Biochemist: The target is a deazaflavin-dependent oxidoreductase of the nitroreductase family, from Actinomycetota. Its sequence is: MPPDAPQANSPFWWIWERATTVHSAAYKLSNGRVGGKAYGVPVVLVDSVGRKSGKRRTHPLLCDEQGENIVIVASKGGVDKHPAWYHNLKASPETKINWRGENRRVRARETEGAERQRLWDRMAEVYPTYNQYQSRTERQIPVIVLEPAA

The starting binder is a nanobody: QVQLQESGGGLVAAGGSLRLSCAASGNSIRFYVMGWYRQAPGKERELVASILNEPLIHYADSVKGRFTISRDNAKNTVYLAMASLKPEDTAVYYCAAAPLAGEINLKPKPSEIDYWGQGTQVTVSS

This is the structural model for those sequences.
Amino acid sequence: MPPDAPQANSPFWWIWERATTVHSAAYKLSNGRVGGKAYGVPVVLVDSVGRKSGKRRTHPLLCDEQGENIVIVASKGGVDKHPAWYHNLKASPETKINWRGENRRVRARETEGAERQRLWDRMAEVYPTYNQYQSRTERQIPVIVLEPAA
Amino acid sequence: QVQLQESGGGLVAAGGSLRLSCAASGNSIRFYVMGWYRQAPGKERELVASILNEPLIHYADSVKGRFTISRDNAKNTVYLAMASLKPEDTAVYYCAAAPLAGEINLKPKPSEIDYWGQGTQVTVSS
């Protein structure tokens, strides 16, 4: 049975109440233990810088770890638009991520061709719904590799 | 395609309890943010509660401490346990499935919902 609604002094109440805005804090403080997976799929925190505002935003994204690289998919659930964070990341590709409590500098690289397809297929093995989302739109959903940077 | 069917609504006295169920068919709900929304007459549809997996749950302020959302992926079903019901909880309650699309979002806008149920009426008498 799932618990009752979180109590005021519980760490889970804090997370439950503000999950989309405070997920990042719980993730960082717990070194990825809290909110670090969604049904077995790892989560990484990726910063982006707003193209117009200049403001830094932190996004909890589904990902796949590939050696030193982290792979993310710019899906908006089959909507015929890329997410805002994708555009921001493309404009400012060097950024900071938090991977399981560890801050890292990375450079985002959009993949193409065979590389893109291989990485897409791997993400879709774990999360088959991505194939459903791709089928709803004629745009090719971007697959981005976050590579270590100095 | 996912089809959602709510049940468990009805008339209940203030202070009472109800348990809503949402049975999904056609495909698994495993990779969806599942939620309950409600719409009172003349009002906009509002998020009541949502769940991805524990501990990723959100509740509207108006229902915290009184409502509990849960899911059973093996039964492809989502529940809303409602306690200490008030007349202002009177509404049509809708089960909803939002895609888990790259970024985790526990407060999907109605426009971000892939599938809606038909709704079940909950009426709380004073």
């Amino acid at each position: 049975m799932p618990p009752d609604a979180p109590q005021a002094n519980s760490p889970f109440w804090w997370i439950w109440e503000r999950a989309t805005t405070v997920h990042s804090a719980a993730y960082k403080l717990s070194n990825g233990r809290v909110g670090g997976k969604a049904y077995g799929v790892p989560v990484v925190l990726v910063d982006s810088v707003g193209r117009k505002s200049g403001k830094r935003r932190t996004h909890p994204l589904l990902c796949d770890e590939q050696g030193e690289n982290i792979v993310i998919v710019a899906s908006k659930g089959g909507v015929d638009k890329h997410p805002a964070w994708y555009h921001n990341l493309k404009a400012s590709p060097e950024t900071k991520i938090n991977w399981r409590g560890e801050n890292r500098r990375v450079r985002a690289r959009e993949t193409e061709g065979a590389e893109r397809q291989r990485l897409w297929d791997r993400m879709a093995e774990v999360y088959p719904t991505y194939n459903q989302y791709q089928s709803r739109t004629e745009r090719q959903i971007p697959v981005i590799v976050l590579e270590p940077a100095a | 395609q996912v089809q959602l069917q709510e049940s468990g609504g009805g008339l209940v006295a203030a202070g009472g309890s109800l348990r809503l169920s949402c049975a999904a068919s056609g495909n698994s709900i495993r990779f969806y943010v599942m939620g309950w929304y409600r719409q009172a007459p003349g009002k906009e549809r509002e998020l009541v509660a949502s769940i991805l997996n524990e501990p990723l749950i959100h509740y509207a302020d108006s229902v915290k401490g009184r409502f509990t959302i849960s899911r059973d992926n093996a039964k492809n079903t989502v529940y809303l346990a409602m306690a200490s019901l008030k007349p202002e909880d009177t509404a049509v309650y809708y089960c909803a499935a939002a895609p888990l699309a790259g970024e985790i979002n526990l407060k999907p806008k109605p426009s971000e919902i892939d599938y809606w149920g038909q709704g079940t009426q909950v009426t709380v008498s004073s």

Where does it sit on the target?

Structural biologist: Across a patch of helices, strands and loops. CDR1, CDR2 and the framework gather around target Tyr39, while CDR3 follows the target strand from His59 to Leu62 and reaches Lys76, Tyr127 and Tyr133. Numbering is sequential along each chain, not by an antibody scheme. All the structures and binding outcomes here are computed predictions, and none comes from an experiment.

Biochemist: With that nanobody as the reference, what does Ala101→Arg do?

Structural biologist: Ala101, in CDR3, rests against target Ser75 and Lys76. The variant ranks far lower, with no reliable placement on the target. Arginine is probably too long for this spot, and it brings a positive charge close to Lys76.

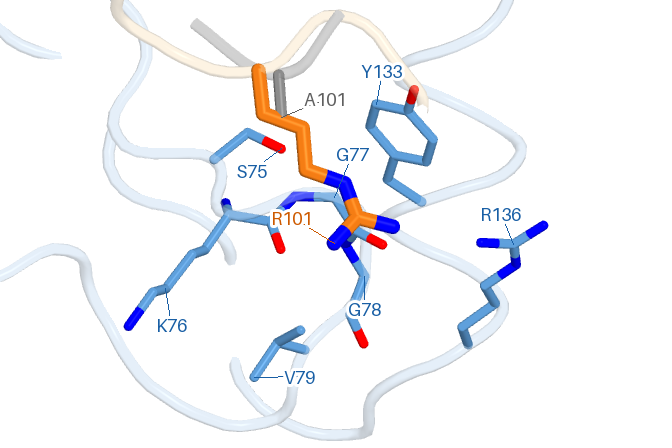
Ala101→Arg is overlaid on the reference pose, with the old side chain gray, the new one orange, and target residues including Ser75 and Lys76 blue. Each close-up shows one of several predicted models, with close polar atoms joined by dashes; the description keeps to bonds found in a majority of the models.

Biochemist: What about Pro55→Arg + Ala101→Arg + Lys107→Glu?

Structural biologist: Pro55 in CDR2 touches target Trp16, Ala101 meets target Ser75 and Lys76, and Lys107 in CDR3 has no steady partner. This comes out far behind in the prediction, and its binding position is uncertain. Arg101 could explain that alone, so we learn little about the other mutations.

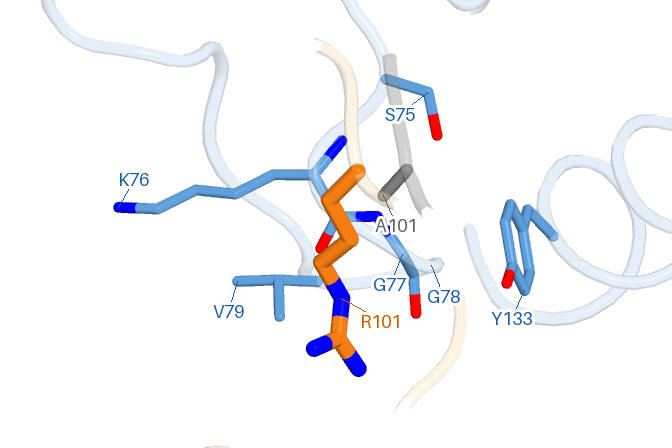
Ala101→Arg is laid onto the reference pose beside target Ser75, Lys76 and Gly77.

Biochemist: And Arg30→Ser + Pro55→Arg + Ala101→Arg?

Structural biologist: Arg30 in CDR1 lies against target Tyr39, Pro55 against Trp16, and Ala101 against Ser75 and Lys76. The combination ranks much lower and yields no convincing complex. Arg101 is again the likely cause.

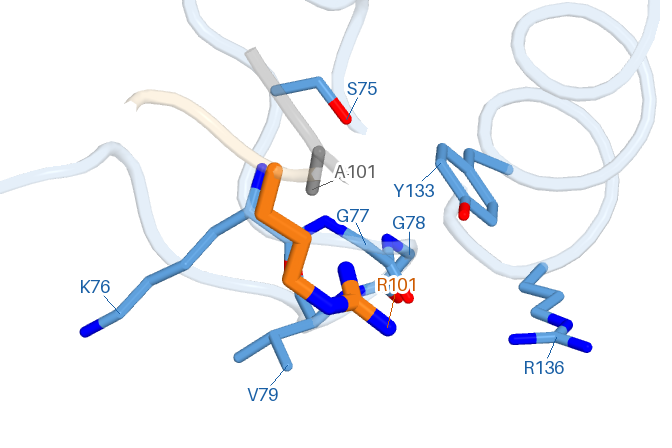
An overlay on the reference pose shows Ala101→Arg with target Lys76, Tyr133 and Arg136.

Biochemist: How does Arg30→Ser fare alone?

Structural biologist: Arg30's one partner is target Tyr39. The variant comes out ahead in the prediction and becomes the reference. Ser30 makes no lasting contact, and the nanobody shifts: its Phe31 loses a backbone hydrogen bond to target Tyr127, and its Ala101 leaves target Ser75. These contacts don't explain the gain.

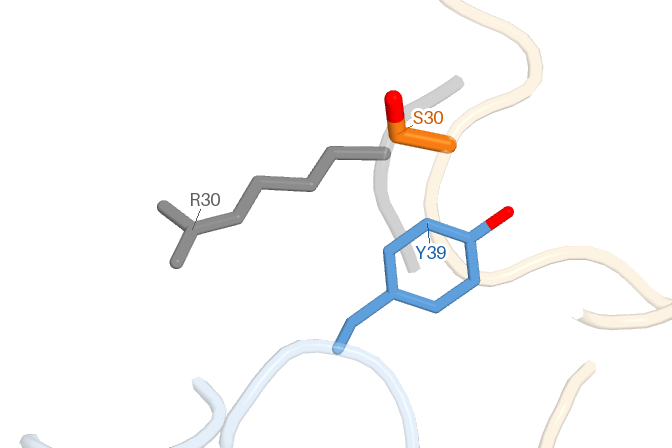
Arg30→Ser is shown with target Tyr39.

Biochemist: With Ser30 in place, what about Pro99→Lys + Ala101→Arg?

Structural biologist: In CDR3, Pro99 now leans on target Tyr133, and Ala101 on Lys76. The pair ranks far lower and cannot be placed with confidence. Two long, positive side chains may be too much for this stretch of the loop.

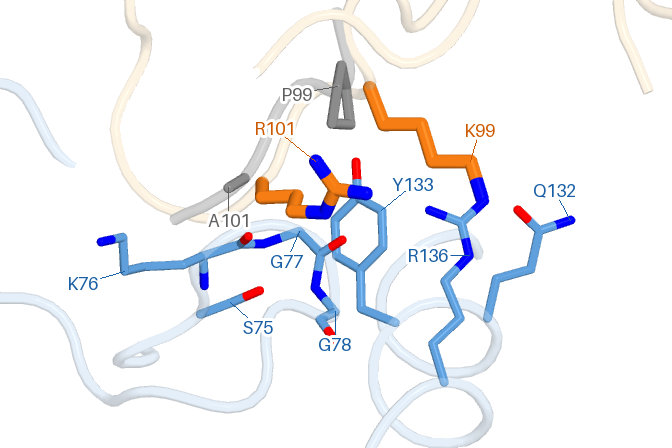
Pro99→Lys + Ala101→Arg is overlaid on the reference pose near target Lys76, Gln132 and Tyr133.

Biochemist: And Pro55→Arg + Pro99→Lys + Ala101→Arg?

Structural biologist: In this reference Pro55 touches target Val34, while Pro99 and Ala101 meet target Tyr133 and Lys76, respectively. The prediction puts the variant far behind, without a dependable pose. The two CDR3 mutations do that by themselves, so Arg55's effect is hidden.

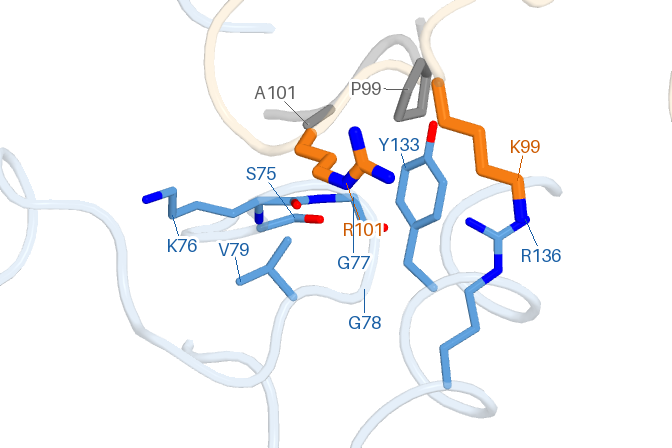
Pro99→Lys + Ala101→Arg is laid onto the reference pose beside target Lys76, Val79 and Tyr133.

Biochemist: How about Phe31→Trp + Leu52→Phe + Leu100→Arg?

Structural biologist: Phe31 in CDR1 lies against target Tyr39 and Tyr127. Leu52 in CDR2 also touches Tyr39 and hydrogen-bonds to it through the backbone. Leu100 in CDR3 contacts target Leu62 and Tyr127, with backbone hydrogen bonds to Tyr127 and Tyr133. The variant ranks far lower, and its placement is unclear. Arginine may put a charge into a hydrophobic spot, or the larger rings may crowd Tyr39; we can't separate these effects.

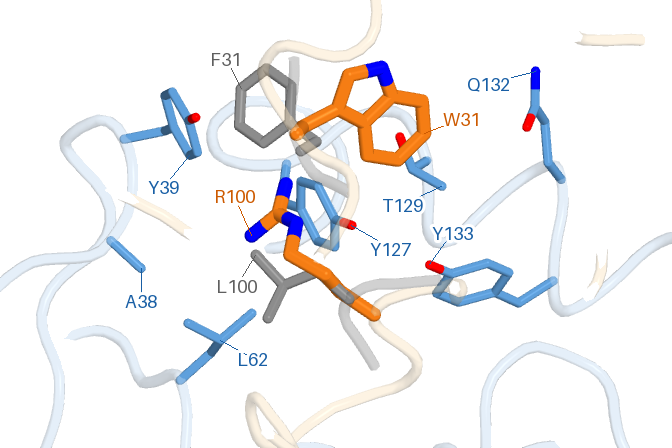
Leu100→Arg and Phe31→Trp are overlaid on the reference pose with target Tyr39, Leu62, Tyr127 and Tyr133.

Biochemist: What happens with His58→Tyr + Ala101→Arg?

Structural biologist: His58 in CDR2 has no regular target contact, and Ala101 sits against target Lys76. This ranks much lower, with no clear binding arrangement. I suspect crowding by Arg101.

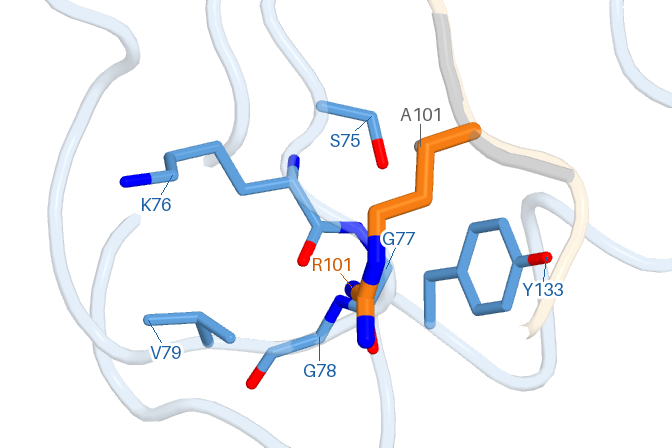
Ala101→Arg appears on the reference pose beside the target stretch from Ser75 to Val79.

Biochemist: What does Pro99→Lys do by itself?

Structural biologist: It replaces the ring that rests on target Tyr133. The variant comes out far behind in the prediction, with no trustworthy pose. Proline restricts the backbone, so in this sequence it may help hold CDR3 in shape.

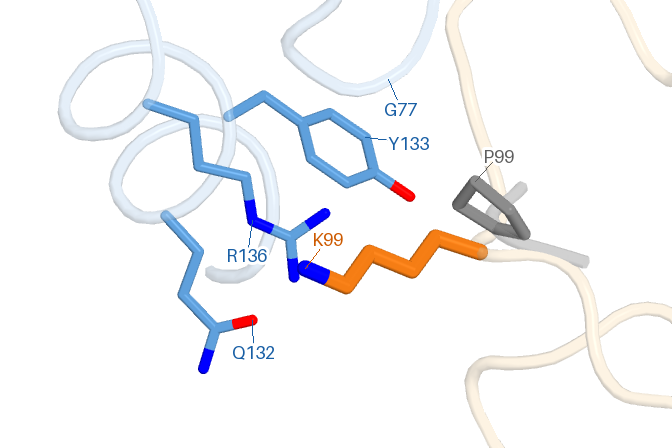
Pro99→Lys is laid onto the reference pose near target Gln132, Tyr133 and Arg136.

Biochemist: And Ala101→Arg as the only mutation to the Ser30 reference?

Structural biologist: Here Ala101 touches just target Lys76. The variant ranks far lower and again finds no definite position. The shift that came with Ser30 apparently makes no room for arginine.

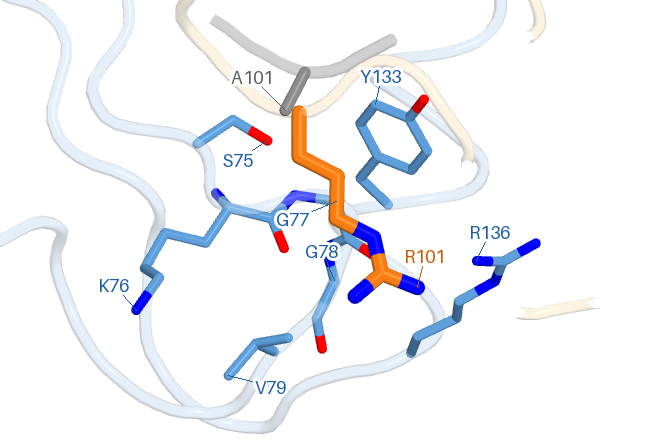
An overlay on the reference pose shows Ala101→Arg near target Ser75, Lys76 and Arg136.

Biochemist: What about Leu100→Ile + Glu103→Tyr + Ile104→Arg?

Structural biologist: All are in CDR3. Leu100 meets target Leu62, Tyr127 and Tyr133. Glu103 hydrogen-bonds to target His59 and lies against it and Leu61. Ile104 nestles among target His23, Val43, Pro60 and Leu62, bonding backbone to backbone with Pro60. The prediction puts this far behind and gives no reliable complex. Arginine plausibly suits those mostly nonpolar surroundings poorly, but any of these mutations could disturb the pairing with the strand.

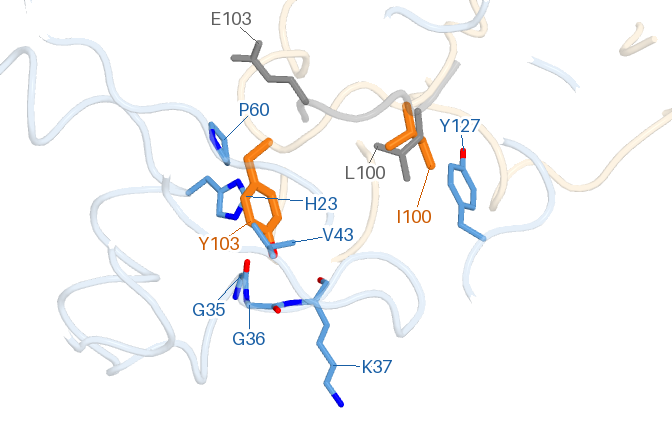
Leu100→Ile and Glu103→Tyr are overlaid on the reference pose with target His23, Val43, Pro60 and Tyr127.

Biochemist: And His58→Tyr + Ala98→Leu + Pro99→Lys?

Structural biologist: Neither His58 nor CDR3's Ala98 has a steady partner, and Pro99 touches target Tyr133. This ranks higher and becomes the reference. Tyr58 reaches target Thr21, while Lys99 lies along target Tyr127, Thr129 and Tyr133 and hydrogen-bonds to Thr129. The nanobody's Ser30 now touches target Tyr39, though its Asp114 loses a salt bridge to target Arg136.

Since Lys99 alone ranks far lower, it seems to need one or both companions. Leu98 makes no regular target contact and might support the loop from within, but no variant isolates it.

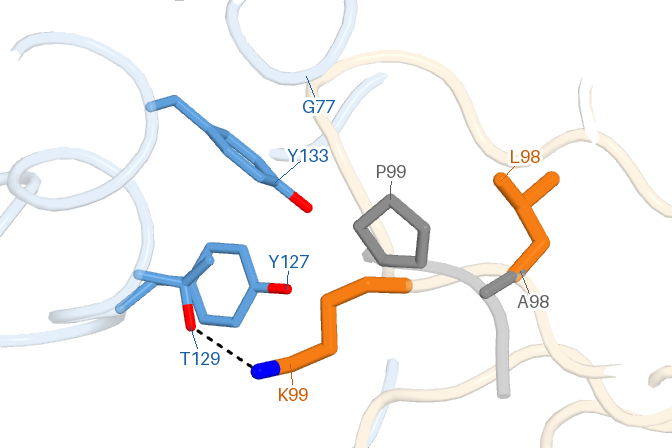
Pro99→Lys and Ala98→Leu are shown with target Tyr127, Thr129 and Tyr133.

Biochemist: From there, what does Asn53→Ser + Ala101→Pro do?

Structural biologist: Asn53 in CDR2 touches target Tyr39. Ala101 rests on target Lys76 and, in this reference, makes a backbone hydrogen bond to target Tyr130. The pair comes out ahead in the prediction, and both are carried forward. Ser53 has no lasting contact, while Pro101 stays against Lys76 and makes a backbone hydrogen bond to target Ser75. The nanobody's Phe31 gains target Val41, while its Tyr58, Leu100 and Ile104 lose packing against target Thr21, Tyr127 and Leu62, respectively. A compact proline may stiffen the loop without crowding it, though Ser53 could share the credit.

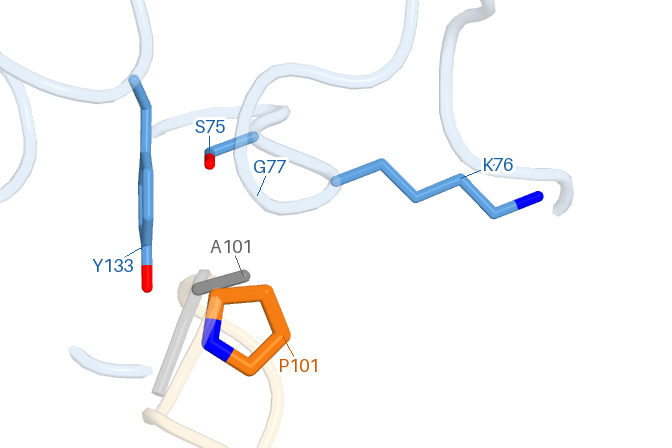
Ala101→Pro is shown beside target Ser75, Lys76, Gly77 and Tyr133.

Biochemist: How does Ser53→Asp + Pro55→Arg + Glu112→Asp fare?

Structural biologist: Pro55 touches target Val34; Ser53 and CDR3's Glu112 have no consistent partners. The variant ranks higher and takes over as the reference. Arg55 still lies against Val34, and neither aspartate gains a steady contact, so the contacts leave the improvement unexplained. Arg55 is at least tolerated here, which fits Arg101 being the trouble in the earlier combinations.

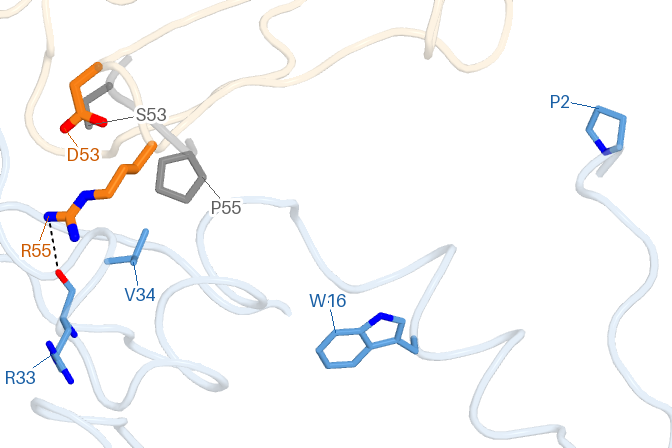
Pro55→Arg and Ser53→Asp are shown with target Trp16, Arg33 and Val34.

Biochemist: And Pro101→Arg?

Structural biologist: Pro101 has its backbone bond to target Ser75 and its contact with Lys76. The variant comes out far behind in the prediction, with no convincing placement, so proline stays. Arginine's size or charge seems unsuitable here whichever residue it replaces.

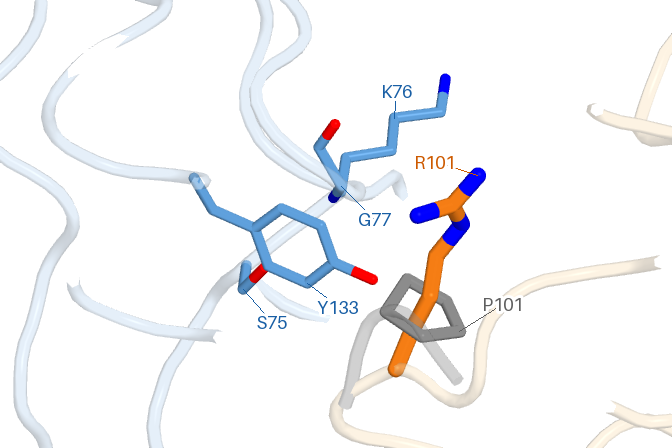
Pro101→Arg is laid onto the reference pose beside target Ser75, Lys76, Gly77 and Tyr133.

Biochemist: Which design ranks highest overall?

Structural biologist: The one carrying Arg30→Ser + Asn53→Asp + Pro55→Arg + His58→Tyr + Ala98→Leu + Pro99→Lys + Ala101→Pro + Glu112→Asp. It ranks far higher than the starting nanobody, and its interface is predicted with confidence. Its sequence is: QVQLQESGGGLVAAGGSLRLSCAASGNSISFYVMGWYRQAPGKERELVASILDERLIYYADSVKGRFTISRDNAKNTVYLAMASLKPEDTAVYYCAALKLPGEINLKPKPSDIDYWGQGTQVTVSS

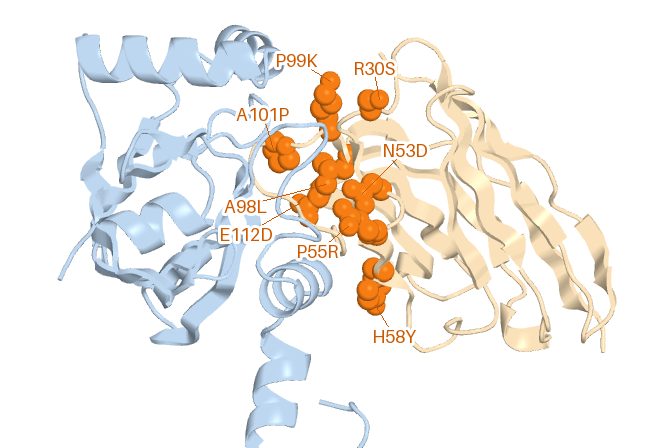
The whole final complex is shown with the target pale blue, the nanobody pale orange, and side chains that differ from the start as orange spheres.

Biochemist: So what does this target want from a binder?

Structural biologist: The predictions favor a CDR3 that pairs with the target strand, with Gly102 and Ile104 bonding backbone to backbone with target Leu62 and Pro60, and Glu103 hydrogen-bonding to target His59. They favor hydrophobic side chains at binder positions 100 and 104, and compact alanine or proline at 101. Lys99 reaches target Thr129, but is favored only in variants that also have Tyr58 and Leu98.

Target Tyr39 is the other anchor, surrounded by the nanobody's small Ser30 and hydrophobic Phe31 and Leu52, with hydrogen bonds from framework Arg71 and Asn73. The nanobody's Arg55 and Leu56 cover target Val34.

Above all, the predictions argue against arginine at 101. They also disfavor Lys99 on its own, and the combinations that put arginine at 100 or 104 together with larger aromatic rings at other contact positions.